User: A tyrosine stands out on this target, in a site otherwise crowded with arginines. The protein belongs to the archaeal PaREP1/PaREP8 family, from Pyrobaculum, and the binder is a 63-residue minibinder.

Target: MDTVLKELKKYWPYFASTDIAKAFHTELEKFETWLREVGTKLLAARARQAAERGNPVARDYPERYVAGLVKRGQTRILVNMFAAYLVHKGLATQYWLIRNKYVAGGESIATWLRLLRQI

Starting binder: QSLFLSGNPAMDRELEAVLDDSERQIDAYYAQGADPLVDLETEDRIDAEAFDRMDAIIARYEQ

The predicted pose of the binder on its target:
């Protein structure tokens, strides 16, 4: 999972220029530190959740599954993780993020938020 | 615990119902023996539809 986290961090410059990152710019350094500390556990938990929902690639090849997710999702993965981080910290509500168009897909935020609460 | 916290409990209930429905759709998709190597886009589509429904709910309550 460390290799997958390294690949995800390559999208950081693009994430930092998104509307959500600009709106919460004072949180970016804290989020980066937090991601370094728990990012591999969070990515492993994502694969485990997919396996529990019946995904055989996530079951048998969890790192490959998450690497594919990161490669397809790119910057959006960081956006959704940051959104869940902000909600988890009590700095935003899911309603406010959706209303202001900072995120796409409410389930994606909920997915990461539930995983954060478990680790 | 409330996920949305909009200040309008009726709207929060509708938003939470959309989220619950999208989760049921994802679970049903995998329960059918779906091929995750071919169709990871199904989860993205379900999420996009849920977002559109939530956006419409918010617009309705705020008009």
């Amino acid at each position: 999972m460390d290799t997958v986290l390294k690949e995800l961090k390559k999208y950081w410059p693009y994430f930092a220029s998104t509307d959500i990152a600009k709106a919460f710019h004072t949180e970016l350094e804290k989020f980066e530190t937090w991601l370094r500390e728990v990012g591999t556990k969070l990515l492993a938990a994502r694969a485990r959740q997919a396996a529990e929902r019946g995904n055989p690639v996530a079951r048998d090849y969890p790192e490959r599954y998450v690497a594919g997710l990161v490669k397809r999702g790119q910057t959006r993965i960081l956006v959704n993780m940051f959104a869940a981080y902000l909600v988890h910290k009590g700095l935003a509500t899911q309603y406010w993020l959706i209303r202001n168009k900072y995120v796409a897909g409410g389930e994606s935020i909920a997915t990461w938020l539930r995983l954060l609460r478990q680790i | 615990q409330s996920l949305f916290l909009s200040g309008n409990p009726a709207m929060d209930r509708e938003l939470e119902a959309v989220l619950d429905d999208s989760e049921r759709q994802i679970d049903a998709y995998y329960a059918q023996g779906a091929d995750p190597l071919v169709d990871l886009e199904t989860e993205d589509r379900i999420d996009a539809e849920a977002f559109d429904r939530m956006d419409a709910i918010i617009a309705r309550y705020e008009q």

How do they fit together?

Expert: That tyrosine, the target's Y95, meets the binder's opening loop and both its helices. Elsewhere, acidic binder side chains pair with the target's R46, R53, R72, R76, R99 and R114. All structures and binding effects here are computed predictions, with nothing measured.

User: The first step is F4D, E23L and E62N. Binder F4 packs on target Q94 and Y95, E23 pairs with R114 near the like-charged E107, and E62 bonds to Y95 and R99. What happens?

Expert: These are expected to hurt badly, and no reliable pose emerges. Losing an aromatic ring and the charges for salt bridges together may be too much.

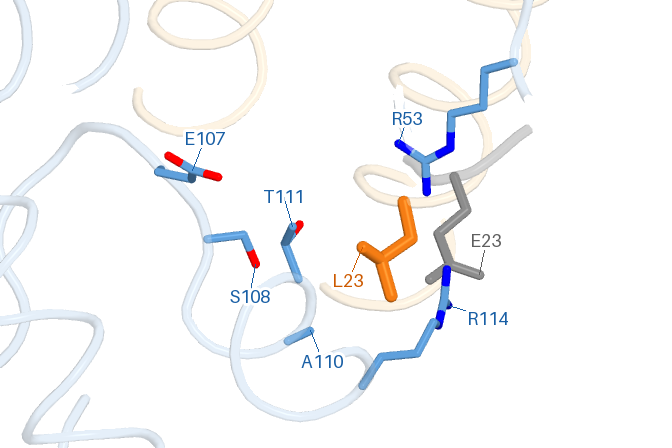
E23L near target E107 and R114, with the old side chain gray, the new one orange and target residues blue. These views use one predicted model apiece and draw its polar contacts as dashes; the text goes by what most predictions agree on, which may be fewer bonds.

User: What about M11A and L40Q? M11 rests on the target's Y95, and L40, in the loop between the helices, on R72.

Expert: The pair is expected to hurt, leaving the binder's placement uncertain. Both mutations give up greasy surface, a possible cause.

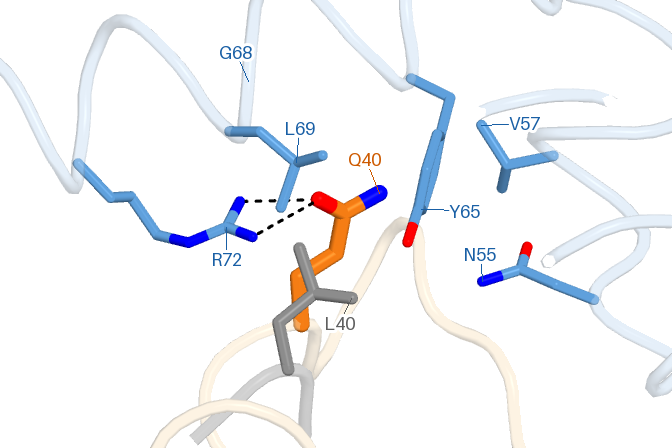
L40Q with target Y65, L69 and R72.

User: And L40P with D44Y? L40 touches the target's R72, while D44, in helix 2, forms salt bridges with R72 and R76.

Expert: They are expected to help greatly, giving a new best design so far. P40 still touches R72, and Y44 lies against both arginines, hydrogen bonding to R76. Binder E41 now pairs with R72, and E43 bonds to target Y65. Aromatic rings stack well on arginine, and proline may steady the loop, though neither is tested alone.

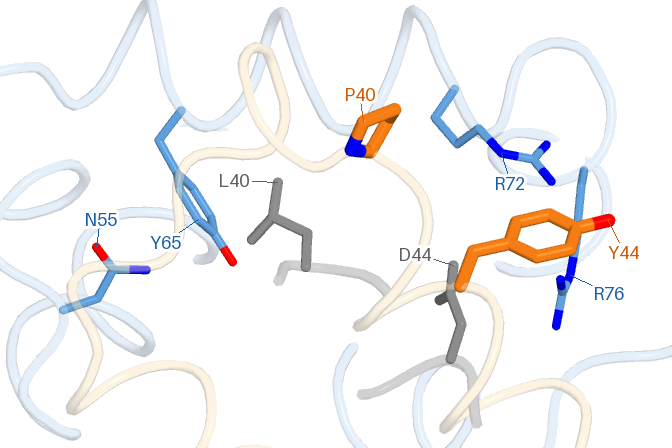
D44Y and L40P beside target R72 and R76.

User: From there, take F4W, D27A and E43L. F4 lies on the target's Q94 and Y95, D27 pairs with R53, and E43 bonds to R46 and Y65.

Expert: Expect these to hurt a great deal. The pose is unresolved, perhaps because two arginines lose their acidic partners or because tryptophan is too bulky.

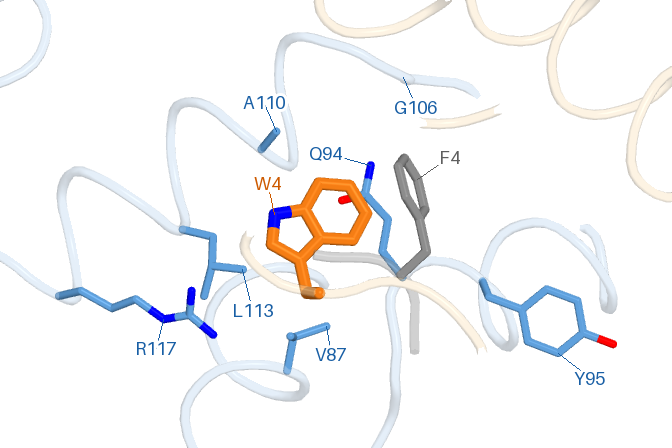
F4W overlaid on the earlier pose, near target Q94 and Y95.

User: Next come Y30W, D47N and F51L. Y30 bonds to target R46 and Y65 and contacts A50, R53 and N55. D47 pairs with R76 and bonds to the G106 to S108 loop, close to E107. F51 covers I98 and V103 to G105.

Expert: This set is expected to help, and it becomes the best design so far. W30 retains the packing on A50, R53 and N55 and the Y65 bond, while L51 stays on I98, V103 and A104. N47 bonds to the G106 backbone, and being neutral may relieve repulsion from E107. Binder F4 also gains I98 and a backbone bond to Y95.

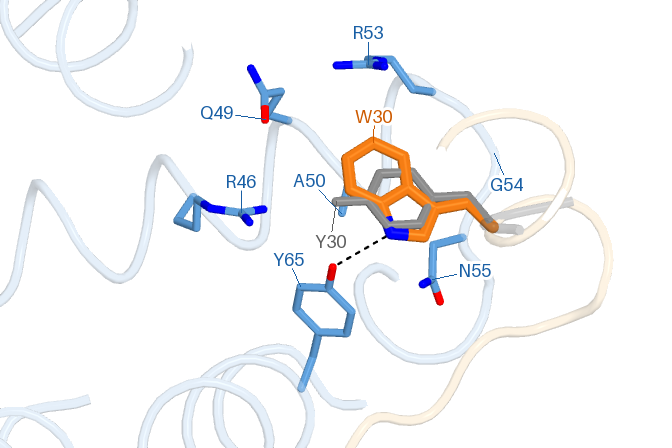
Y30W among target A50, R53, N55 and Y65.

User: What do Y44R and N47V do to that design? Y44 sits on the target's R72, R76, G105 and G106, and N47 on G106 and E107.

Expert: They are expected to hurt severely, and the complex has no dependable arrangement. Arginine would bring positive charge to a positive patch, and valine's side chain cannot hydrogen bond.

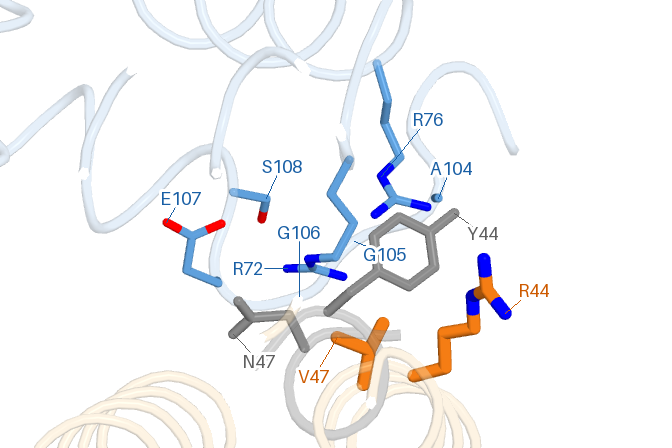
N47V and Y44R near target R72, R76, G106 and E107.

User: Consider F4L, E23A and E43V. F4 contacts target Q94, Y95 and I98, E23 bonds to R53 and R114, and E43 to R46 and Y65.

Expert: The combination is expected to hurt heavily. With no trustworthy pose, the loss of a ring and two acids is only a plausible explanation.

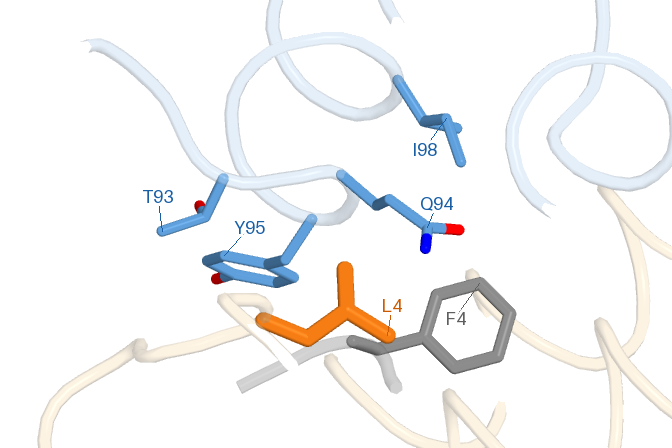
F4L beside target Q94, Y95 and I98.

User: How about D39A, Y44D and I58V? D39 has no lasting contact, Y44 covers the target's R72 and R76, and I58 rests on Y95, I98 and R99.

Expert: These are expected to hurt a lot, with no clear docking. Returning to aspartate surrenders the ring's packing and valine shortens a hydrophobic contact, so either could contribute.

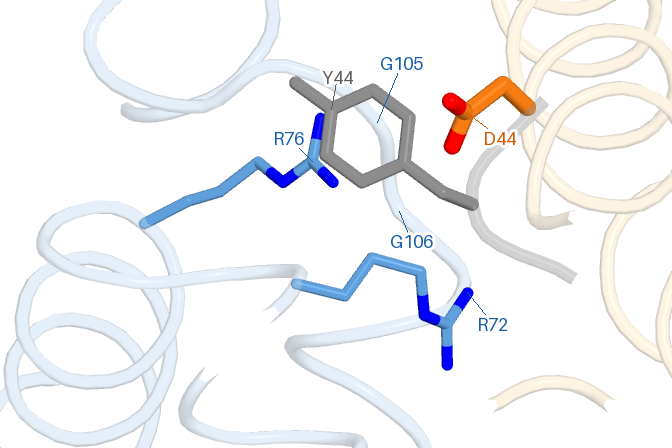
Y44D with target R72, R76, G105 and G106.

User: Suppose the opening loop takes F4H and L5F. F4 packs on target Q94 and I98 and bonds to the Y95 backbone, while L5 touches T93.

Expert: That is expected to hurt sharply. H4 only grazes T93 to Y95, and F5 makes a backbone bond to T93. The more polar histidine probably fills phenylalanine's place poorly.

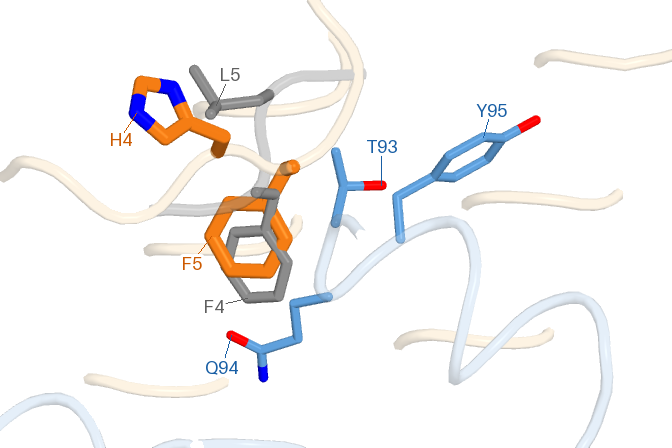
F4H and L5F near target T93, Q94 and Y95, with the old binder overlaid on the new pose.

User: And Q1H with D35S? Q1 has no regular partner, whereas loop residue D35 touches target V57 and pairs with R64.

Expert: Together they are expected to hurt. H1 also finds no partner, S35 hardly reaches V57, and binder P36 and L37 lose contact with G68. The missing R64 salt bridge may have anchored this loop.

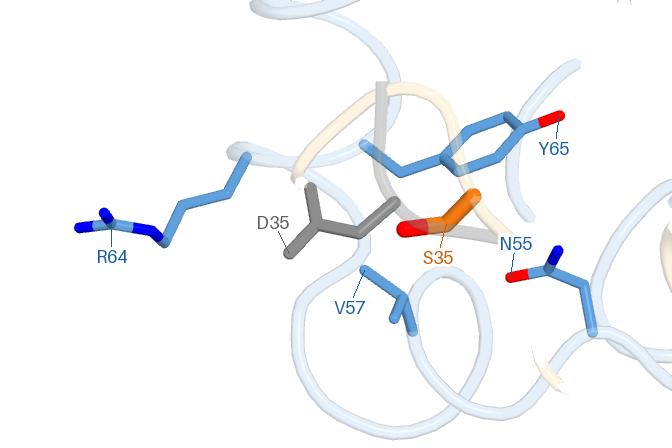
D35S near target V57 and R64.

User: What of M11A with E62W? Both old residues touch the target's Y95, and E62 also hydrogen bonds to it and pairs with R99.

Expert: The change is expected to hurt greatly, and no pose is convincing. It may strip too much support from around Y95.

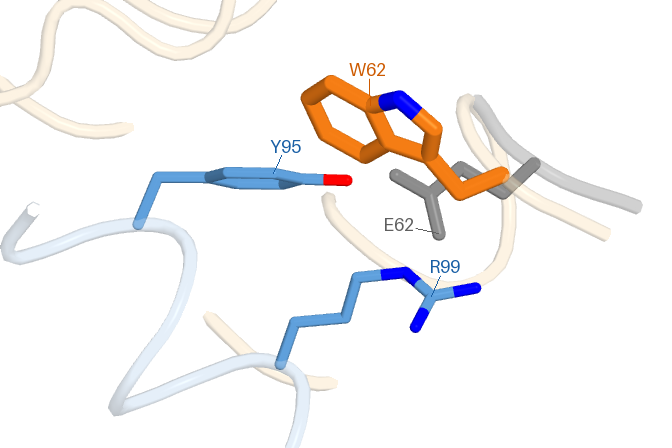
E62W overlaid on the earlier pose, beside target Y95 and R99.

User: Now A34G, P36E and N47K. The A34 backbone bonds to target N55, P36 nestles against Y65, G68 and L69, and N47 bonds to G106.

Expert: They are expected to hurt substantially. G34 loses its contact, and E36 bonds to N55 instead of packing. K47 pairs with E107 but sits near the positive R46. The loop appears displaced, which may outweigh the new salt bridge.

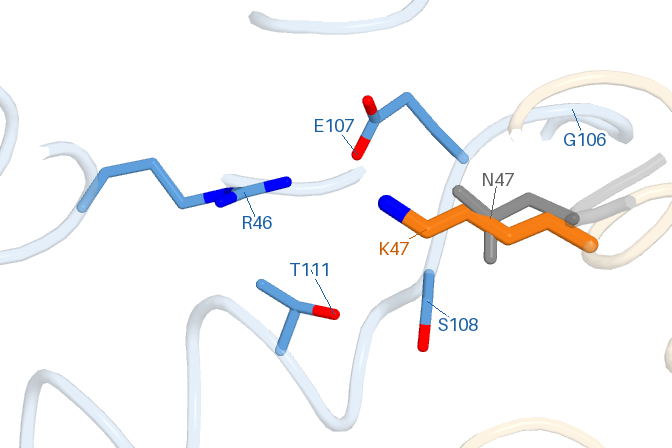
N47K among target R46, G106 and E107.

User: How do P40D and Y44W fare? P40 touches the target's R72, and Y44 lies across R72 and R76, hydrogen bonding to the latter.

Expert: These are expected to hurt, although D40 gains a salt bridge with R72 and W44 spreads onto G73 and E107. The hydrogen bonds from position 44 to R76 and from binder E43 to Y65 both disappear, which may matter more.

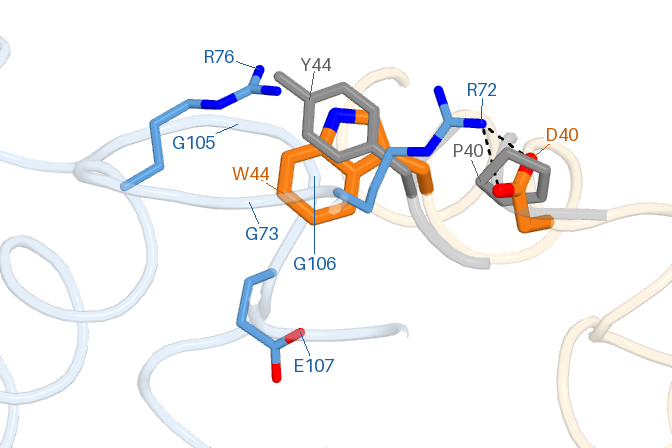
Y44W and P40D with target R72, G73, R76 and E107.

User: Take L3P, E23D and E41L. L3 brushes target Q94, A110 and L113, E23 bonds to R53 and R114, and E41 pairs with R72.

Expert: Expect them to hurt considerably. P3 only skims Q94, D23 keeps R114 but loses R53, and L41 scarcely meets R72. The lost R72 salt bridge is one likely cost.

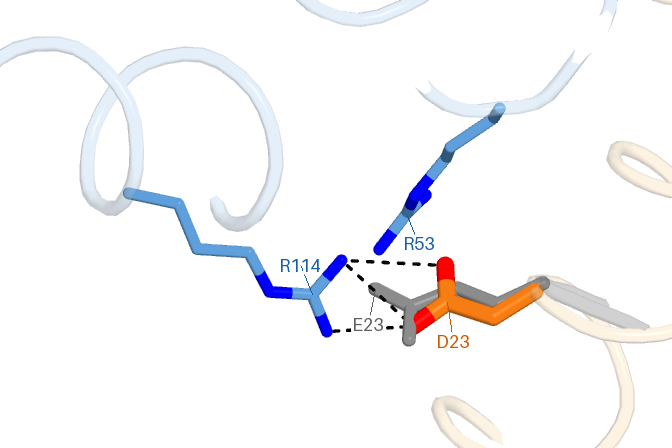
E23D near target R53 and R114.

User: And L19W, D27M and E41T? L19 rests on the target's A110, while D27 pairs with R53 and E41 with R72.

Expert: This step is expected to hurt by a wide margin. W19 extends to R114, M27 packs on R53, and T41 almost loses R72. Although binder E23 picks up R53, the extra packing seems a poor trade for two acids.

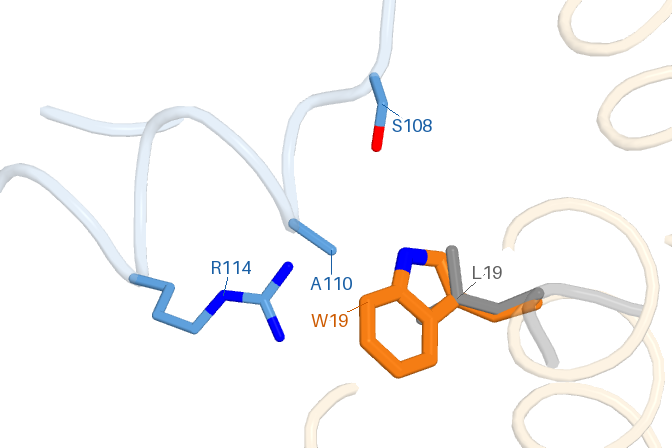
L19W beside target A110 and R114.

User: What about L19I and E43D? L19 touches target A110, and E43 bonds to R46 and Y65.

Expert: Conservative as they look, they are expected to hurt badly. I19 keeps A110, but D43 loses both partners and lies near the negative E107. Aspartate is probably too short here. Binder F4 also loses its backbone bond to Y95.

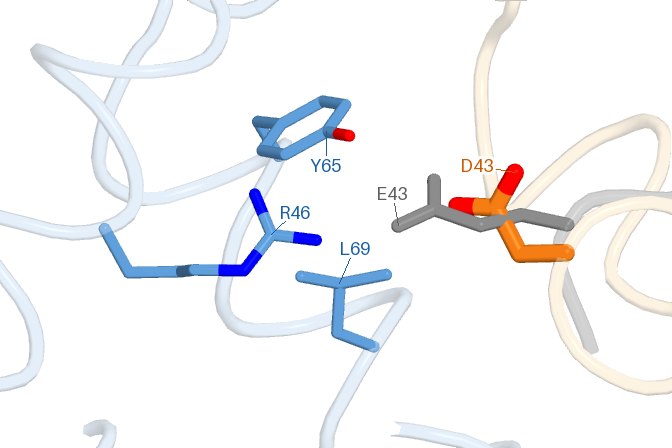
E43D with target R46, Y65 and L69.

User: Then there are L5Y, A34G and L37F. L5 touches the target's T93, the A34 backbone bonds to N55, and L37 lies on R64 and G68.

Expert: These are expected to help, and they join the best design so far. Each keeps its partners, while binder L3 and W30 gain backbone bonds to Q94 and N55. Larger rings may seat the loops better, though the contacts don't settle the cause. G34 holds N55 this time, so its earlier slip likely depended on the accompanying mutations.

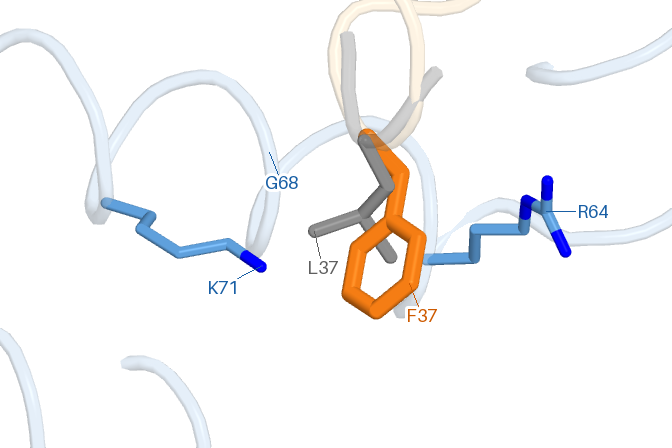
L37F near target R64, G68 and K71.

User: On that design, what do A31R and P36G do? A31 just grazes target G54, and P36 packs against Y65, G68 and L69.

Expert: They are expected to hurt a great deal. R31 hardly touches R53, and G36 swaps its packing for a backbone bond to N55. Binder W30 and G34 lose their bonds to N55, and W30 its bond to Y65, suggesting that proline shapes this loop.

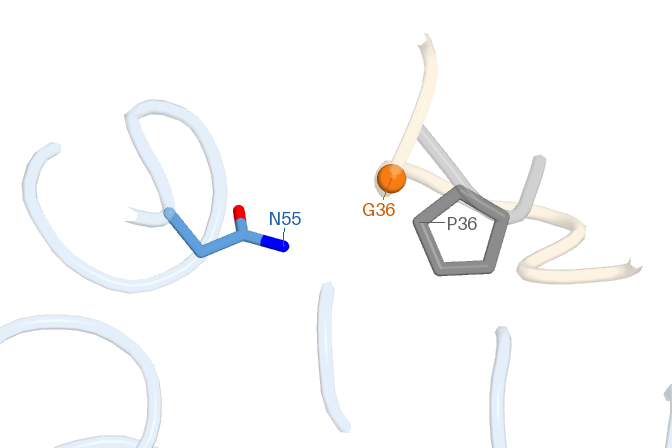
P36G near target N55, with the old binder overlaid on the new pose.

User: Which design is best overall, and what does this target want?

Expert: The best carries L5Y, Y30W, A34G, L37F, L40P, D44Y, D47N and F51L. It is predicted to bind far better than the start, with a confidently modelled interface.

Final binder: QSLFYSGNPAMDRELEAVLDDSERQIDAYWAQGGDPFVDPETEYRINAEALDRMDAIIARYEQ

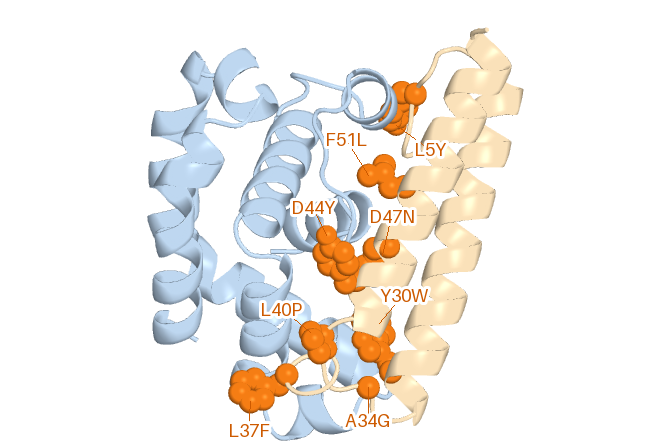
The final complex, with the target pale blue, the binder pale orange and side chains that differ from the start as orange spheres.

The predictions favor hydrophobic packing around the target's Y95 and I98, supplied by binder F4, M11, L51 and I58. They also favor aromatic rings against arginines: W30 on R53, F37 on R64, and Y44 on R72 and R76, where tyrosine also hydrogen bonds. Prolines suit positions 36 and 40, and a neutral asparagine suits 47, beside the target's E107.

Acids complete the preferred interface: binder E23 with target R114, D27 with R53, D35 with R64, E41 with R72, E43 with R46, D55 with K101 and E62 with R99. The predictions discourage removing these charges where tested, shortening E43, replacing F4 or P36, and placing positive residues at 44 or 47. Since mutations always come in groups, each preference for a single position remains an inference.